Binding this site on a cytidyltransferase-like domain-containing protein posed a problem of mixed chemistry: aromatic rings lay among charged side chains and backbone polar groups, and covering the former risked stripping water from the latter. All structures and binding changes described here were computed from modelled interfaces, not measured.

Target sequence: MVHGRFQPFHSGHLEYVLQAAARCSELVVGITNHEPGEVPPESTSPHRHLPEANPFSYWERLLMVRAALGAAGMDLARVAIVPFPIHSPSVWRHYVPPGVTHFIRVFSAWEEAKAERLRAAGYLVVQLPVGAKEVSGTEVRRRLAAGEDWRGLVPAAVAELIQPGRPSVNWLGR

Starting binder, a 73-residue miniprotein: DAELRELYEDFRDIFALGPEEVDDDDLNYLFRRLRRYLERTDDPDSPDVQRFLRYVNRELPELIAEWERIMAQ

The predicted pose of the binder on its target:
């Protein structure tokens, strides 16, 4: 299993997912914070210059993941995309079968603490190397909100799904 | 130093979030930027750089401790 917020699914995420896919026959992709997050009343007010943290729905992020993996040549029959409530360990078994290996990139003590929590829940954890793609989801969202050039930070298939904010067209043309 | 100031502001903004709102990729990205800054700077031992590093080294364990309290509930 791999997991992430994917807001949006960017080129660094694609690298991570493909690294994991090379190490398994079947892949589970967990989308964390699958519902658009409620903005905590005061925790984000002092930092209102930051873009909306969860502008894309679970469904939109699912389509981004599928489109990017398909365009990368992956057999989508190998892939299951599920919501993954990363902050609710008691319900993990409802989304991810027992015995699944979690692939995690560990760059700091922050990710190591997550890996330890997954191990404590009885999952296997495999650490992946930190890849060469250096992309920030916050920077992508900031550029989207500011009308700055964001397309180079995401897979081309994701860029094609994110439509310009036109009055007559919603995010995915729906 | 403009780059150091930008790094500080971005770390401050992330550390102001609750642990459930921190994006792992964003925090990882900031640590990668910090590593590159330290590799390129002429004076990694300057008072400003050392003050910034002490700030990060204080705040990261506190973020982890807060997250562990949430996960224990």
């Amino acid at each position: 299993m791999v997991h992430g917020r994917f807001q949006p699914f960017h080129s660094g995420h694609l690298e991570y997912v493909l690294q994991a896919a090379a190490r398994c026959s079947e892949l589970v992709v967990g989308i964390t914070n699958h519902e658009p997050g409620e903005v905590p009343p005061e925790s984000t007010s002092p930092h209102r210059h930051l873009p909306e943290a969860n502008p894309f729905s679970y469904w939109e992020r699912l389509l981004m993941v599928r489109a990017a993996l398909g365009a990368a040549g992956m057999d989508l029959a190998r892939v299951a995309i599920v919501p993954f409530p990363i902050h609710s360990p008691s319900v993990w078994r409802h989304y991810v079968p027992p015995g699944v290996t979690h692939f995690i990139r560990v760059f700091s003590a922050w990710e190591e603490a997550k890996a330890e929590r997954l191990r404590a829940a009885g999952y296997l954890v495999v650490q992946l190397p930190v890849g060469a793609k250096e992309v920030s989801g916050t920077e992508v969202r900031r550029r989207l909100a500011a009308g700055e050039d964001w397309r180079g930070l995401v897979p081309a298939a994701v860029a094609e799904l994110i439509q310009p904010g036109r009055p007559s067209v919603n995010w995915l043309g729906r | 130093d403009a780059e150091l100031r930008e790094l500080y502001e971005d770390f401050r903004d992330i550390f102001a979030l609750g642990p459930e709102e921190v994006d792992d990729d964003d925090l990882n990205y900031l640590f990668r930027r910090l590593r590159r800054y330290l590799e390129r700077t002429d004076d990694p031992d300057s008072p400003d750089v050392q003050r910034f590093l002490r700030y990060v080294n204080r705040e990261l364990p506190e973020l982890i401790a807060e997250w562990e309290r949430i996960m224990a509930q």

The binder met the target mainly through its second and third helices and the loop preceding them. Each variant was made from the best design so far, called the template.

## Variant 1: D13S/W67I

D13S/W67I was computed to be strongly unfavorable, and no reliable complex emerged. In the binder's first helix, Asp13 had hydrogen-bonded to target His47, while Trp67 in the third had rested against target Trp110, Ala113, Lys114 and Arg117. Isoleucine probably could not span the surface covered by an indole ring, though either replacement could have been responsible.

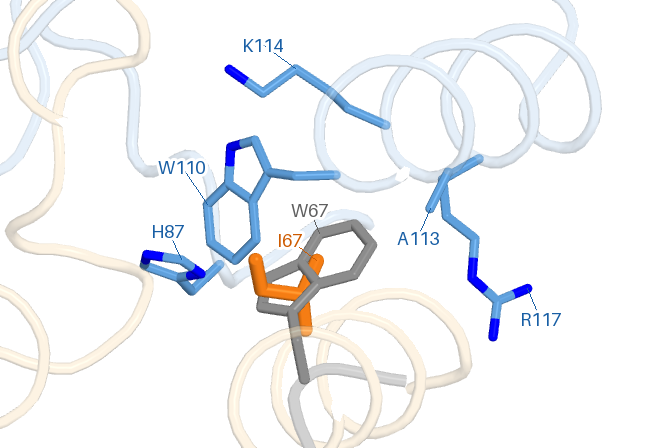
W67I, with the old side chain gray, the new one orange, and target His87, Trp110, Ala113, Lys114 and Arg117 blue. Throughout, dashed lines are the polar contacts of just the one model drawn; the discussion ignores those that don't recur across predictions.

## Variant 2: D24L/N28W

With D24L/N28W, both in the second helix, predicted binding was greatly reduced and the binder's placement became uncertain. Its Asp24 had made a hydrogen bond to target Trp110 and a salt bridge to Lys114, neither possible for a leucine side chain. Tryptophan may also have crowded target Phe107, where binder Asn28 had rested.

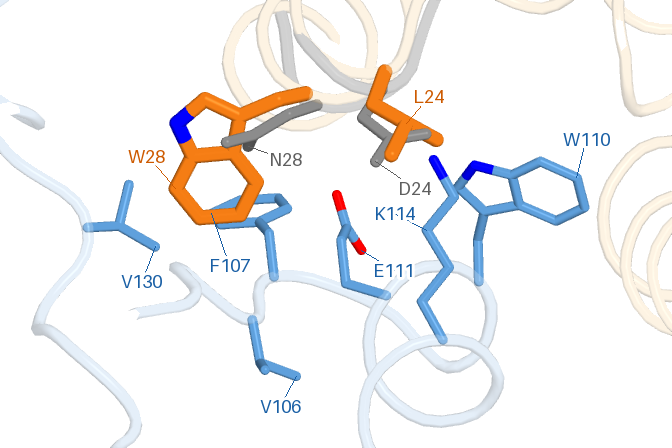
D24L/N28W laid onto the template's pose, near target Phe107, Trp110, Glu111 and Lys114.

## Variant 3: N28G/Y29L

N28G/Y29L improved predicted binding. On the second helix, Gly28 gave up most contact with target Phe107, while Leu29 kept tyrosine's contacts with target Glu134 and Ser136 and added Val135. The smaller side chains may have let the helix settle differently, since binder Asp23 gained a salt bridge to target Arg141, and binder Arg35 a hydrogen bond to the Phe107 backbone. Both replacements were carried into the new template.

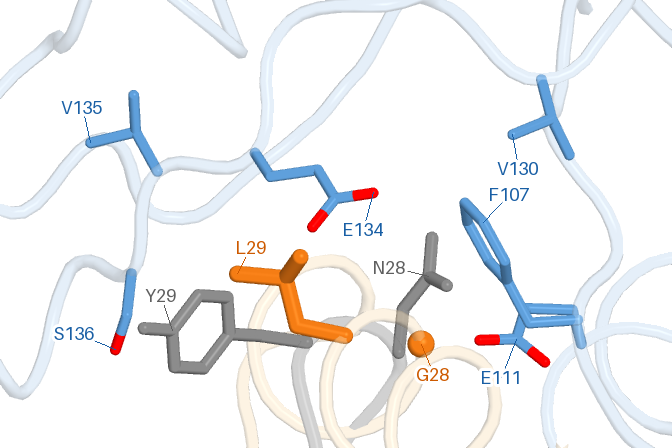
N28G/Y29L beside target Phe107, Glu134, Val135 and Ser136.

## Variant 4: D26T/L29M

D26T/L29M sharply reduced predicted binding. Binder Asp26, in the second helix, had hydrogen-bonded to target Ser136 and Thr138 and to the backbone of Gly137 and Thr138, while pairing with Arg141. A carboxylate suits the exposed backbone amides at the start of a helix, and neutral threonine was probably a poor substitute. The binder adopted a different pose, in which neither new residue held a lasting contact.

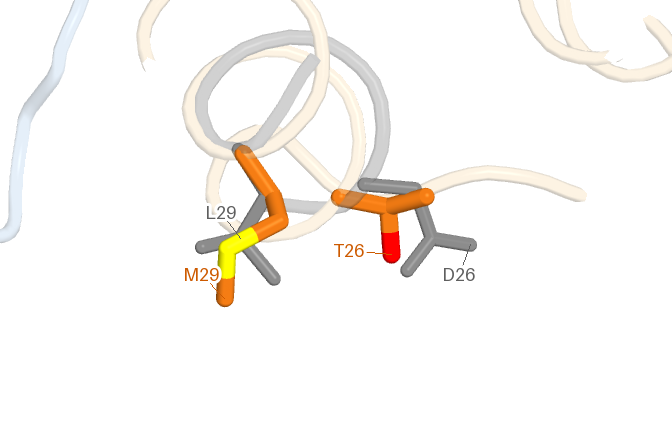
D26T/L29M, with the old binder laid onto the new pose and no target residue near enough to draw.

## Variant 5: F31L/R36K

The second-helix pair F31L/R36K was computed to be highly unfavorable. Binder Phe31 had packed against target Ser108, and binder Arg36 had formed a salt bridge with target Glu134; their successors only grazed these partners. Hydrophobicity and charge were preserved, which suggested that reach or shape mattered at one or both positions.

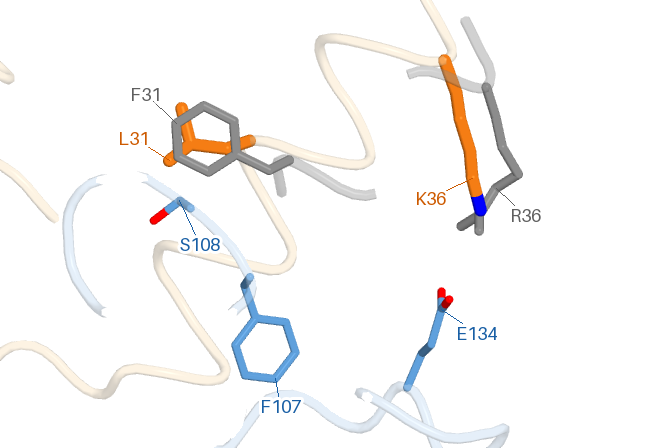
F31L/R36K with target Phe107, Ser108 and Glu134.

## Variant 6: D26S/F31T

Predicted binding was greatly reduced by D26S/F31T, which left no well-defined complex. Serine lacked the charge that binder Asp26 had presented to the target around Thr138 and Arg141, and threonine offered target Ser108 much less surface than phenylalanine. Either loss might have sufficed.

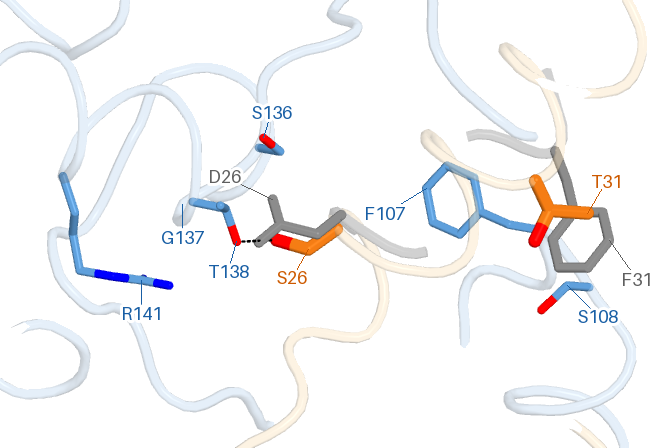
D26S/F31T with target Phe107, Ser108, Ser136, Gly137, Thr138 and Arg141.

## Variant 7: P19V/F31A

P19V/F31A was computed to be strongly unfavorable. Val19 in the binder's loop made fuller contact with target Trp110, but binder Ala31 scarcely reached target Ser108. The pose shifted, breaking the links from binder Asp23 to target Arg141 and from binder Asp24 to Trp110. Another setback on shrinking Phe31 suggested that its ring mattered, although it had never been changed alone.

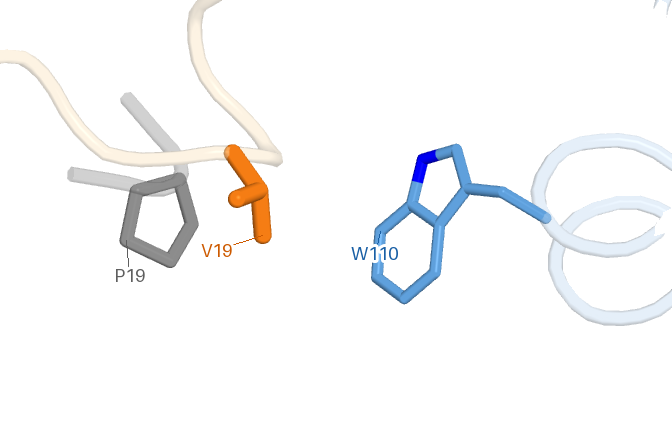
P19V beside target Trp110.

## Variant 8: D24W/R35T

For D24W/R35T, predicted binding was much reduced, with no dependable placement of the binder. Tryptophan put a bulky neutral ring where binder Asp24 had engaged target Trp110 and Lys114, a plausible cause. Farther along the second helix, threonine removed the long side chain that had reached the backbone of target Phe107.

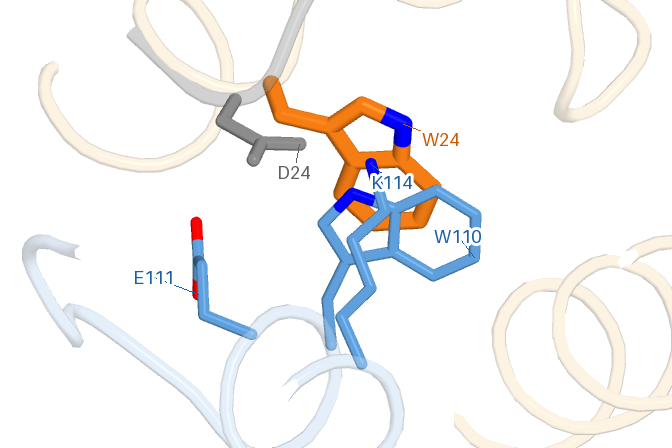
D24W laid onto the template's pose, with target Trp110, Glu111 and Lys114.

## Variant 9: D24A/M71A

D24A/M71A was computed to be very unfavorable, and the binding geometry was unresolved. Alanine was unlikely to crowd anything, so the missing carboxylate offered a better common explanation than bulk for the variants at binder position 24. However, this one also trimmed Met71, which had covered target His87, Pro89 and Arg117 from the end of the third helix.

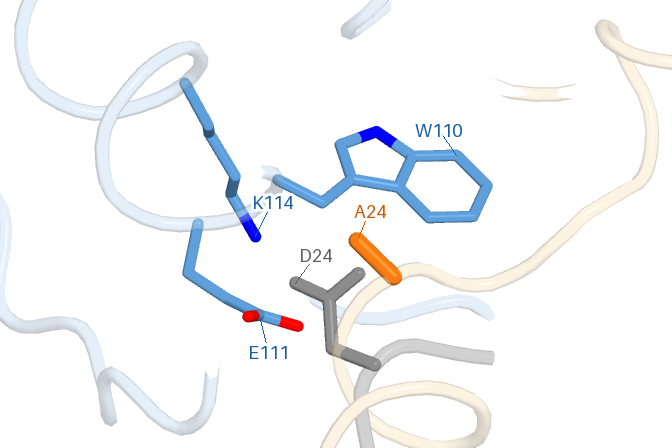
D24A with target Trp110, Glu111 and Lys114.

## Variant 10: D26F/I64M

D26F/I64M reduced predicted binding severely and yielded no trustworthy pose. A phenyl ring could not reproduce the hydrogen bonds of binder Asp26 to target Ser136, Gly137 and Thr138. That likely cost obscured any effect of replacing Ile64, which had lain against target Ala109 and Trp110 from the third helix.

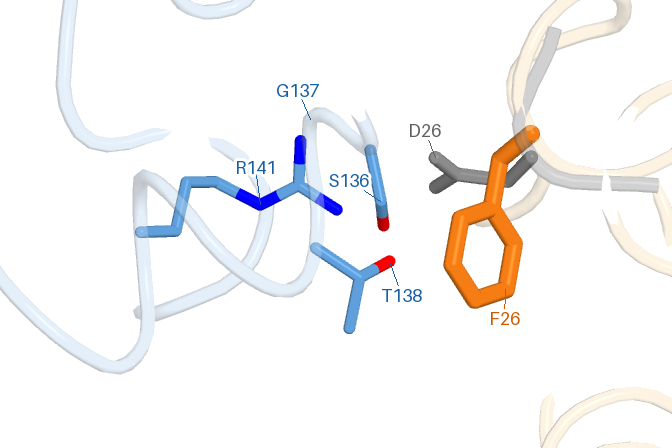
D26F laid onto the template's pose, with target Ser136, Gly137, Thr138 and Arg141.

## Variant 11: E21D/R35L

E21D/R35L left predicted binding essentially unchanged, and the template was kept. In the binder's loop, Asp21 retained hydrogen bonds to target Arg5 and Asn54 and exchanged His49 for the Leu50 backbone. Binder Leu35 lost arginine's bond to target Phe107, so that bond appeared dispensable, unless the loop replacement compensated.

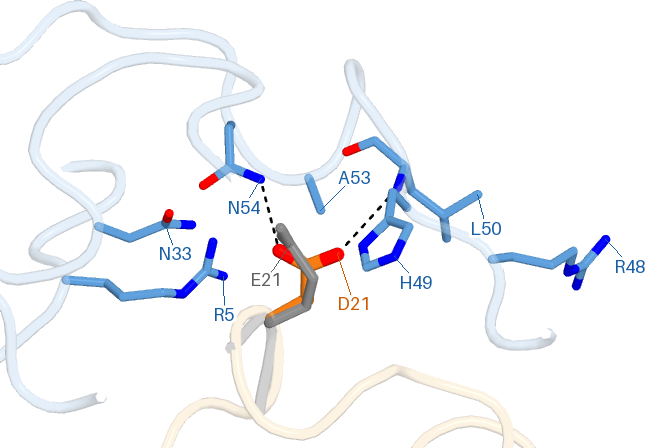
E21D among target Arg5, His49, Leu50 and Asn54.

## Variant 12: E20R/G28D

Predicted binding was about the same with E20R/G28D, which was not carried forward. Binder loop residue 20 still lay against target His87 and bonded to Asn33 through its own backbone, perhaps explaining why reversing its charge was tolerated. Binder Asp28 gained contact with target Phe107 but approached the like-charged Glu111, effects that may have cancelled.

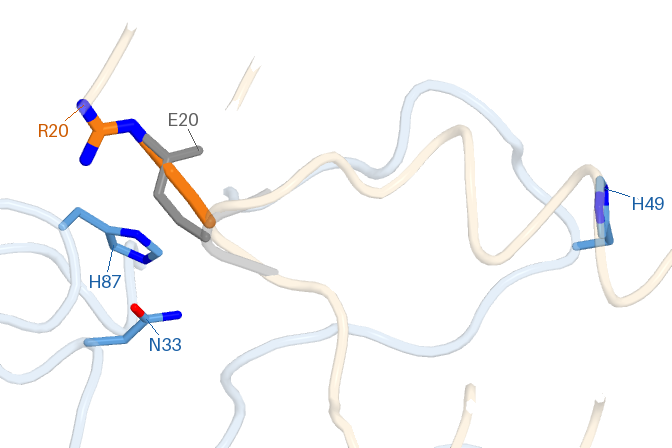
E20R with target Asn33, His49 and His87.

## Variant 13: R32Q/M71V

R32Q/M71V was computed to be strongly favorable and became the template. In the second helix, Gln32 stayed against target Phe107 but gave up arginine's contacts with Val130 and Gly131 and its salt bridge to Glu134. Binder Val71 kept methionine's target partners, His87, Pro89 and Arg117.

These mostly lost contacts did not readily explain the gain. Less flexible side chains may have cost less to immobilize, and binder Asp24 no longer sat close to the negative charge of target Glu111, but neither replacement could be credited alone.

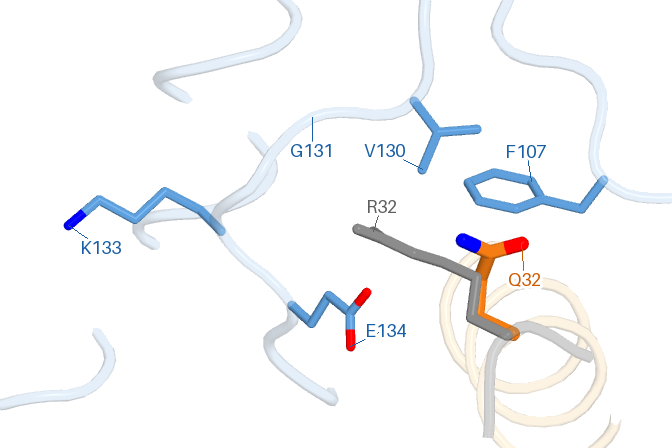
R32Q with target Phe107, Val130, Gly131 and Glu134.

## Variant 14: D25Q/I64W

With D25Q/I64W, predicted binding was greatly reduced and the complex was poorly defined. Asp25, in the binder's second helix, had hydrogen-bonded to target His13, a geometry that the longer, neutral glutamine may have missed. Alternatively, tryptophan may have been too large to fit against target Ala109 and Trp110.

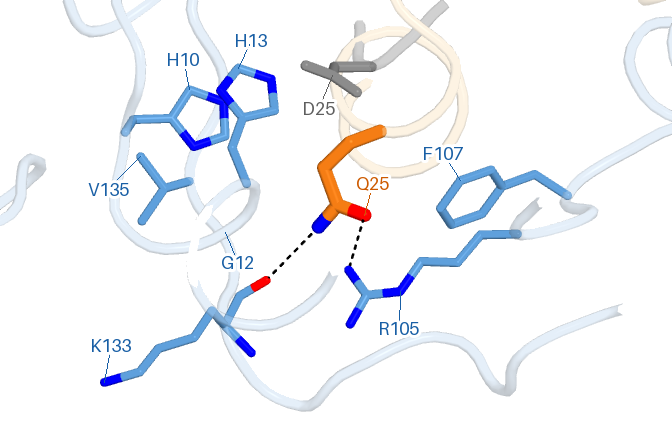
D25Q near target His10, His13, Arg105 and Phe107.

## Variant 15: L60Q/V71E

The third-helix pair L60Q/V71E was computed to be highly unfavorable, leaving the binder's position in doubt. Its Leu60 had only brushed the target, so glutamine there may have disturbed the binder's own packing. Glutamate at position 71 could in principle have paired with target Arg117, but burying a charge beside Pro89 was plausibly costly.

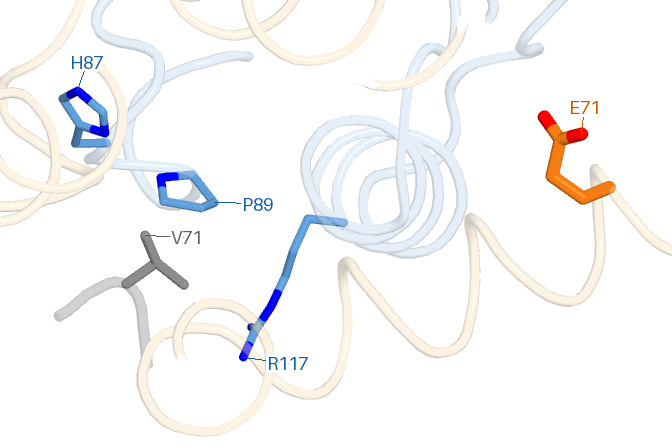
V71E laid onto the template's pose, with target His87, Pro89 and Arg117.

## Variant 16: G28S/L29G

G28S/L29G reduced predicted binding. Binder Ser28 gained contact with target Phe107, but Gly29 lost leucine's packing along target Glu134, Val135 and Ser136. That loss probably outweighed whatever serine added.

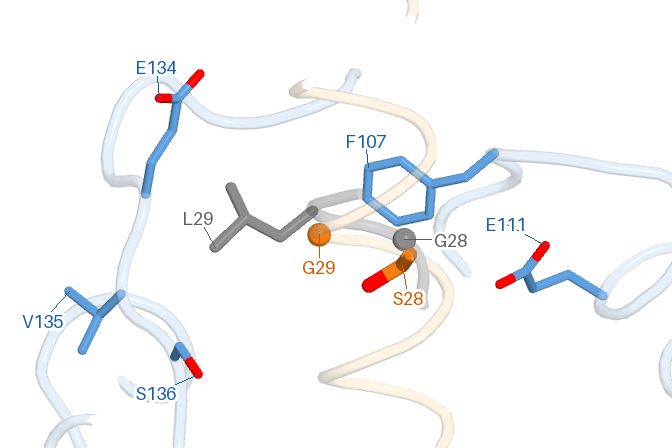
G28S/L29G beside target Phe107, Glu134, Val135 and Ser136.

## Variant 17: L17F/D24T

L17F/D24T was computed to be strongly unfavorable, with no credible bound arrangement. Leu17, in the binder's loop, had made no persistent target contact, whereas binder Asp24 had engaged target Trp110 and Lys114. Threonine could offer hydrogen bonds but no salt bridge, again implicating the carboxylate, though an effect of the new phenylalanine was not excluded.

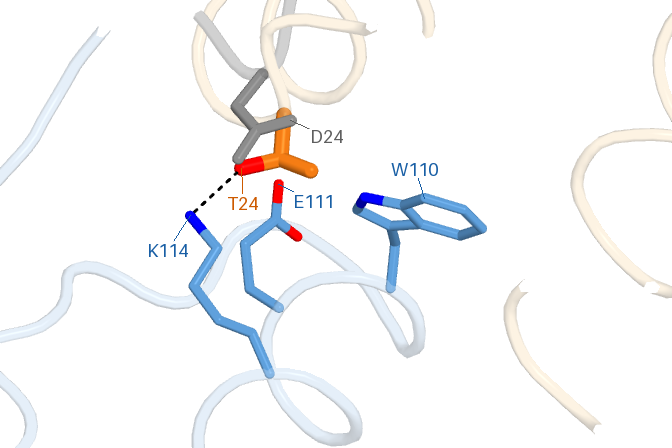
D24T with target Trp110, Glu111 and Lys114.

## What the predictions favored

The best design was variant 13, which carried N28G/Y29L/R32Q/M71V and had greatly improved predicted binding relative to the start.

Final sequence: DAELRELYEDFRDIFALGPEEVDDDDLGLLFQRLRRYLERTDDPDSPDVQRFLRYVNRELPELIAEWERIVAQ

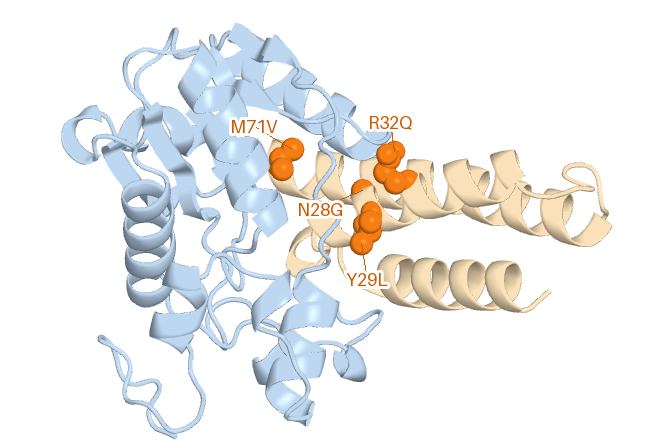
The final complex, with the target pale blue, the binder pale orange and the side chains that differ from the start as orange spheres.

Because replacements came in pairs, preferences at single positions remained inferences. The predictions favored an acidic start to the binder's second helix: Asp24 for target Trp110 and Lys114, Asp26 for target Ser136 through Thr138 and, on thinner evidence, Asp25 for target His13.

Around these, they favored fitted nonpolar side chains: Leu29 along target Glu134 through Ser136, Phe31 against target Ser108, and Ile64 and Trp67 around target Trp110, alongside the binder's untested Val22, Leu27 and Leu63. Neutral Gln32 against target Phe107 was preferred in combination with compact Val71 against target Pro89, while binder positions 20, 21, 28 and 35 allowed some variation. The predictions argued against removing those aspartates, shrinking Phe31 or Trp67, stripping the side chain from position 29, enlarging Ile64, or placing a negative charge at position 71.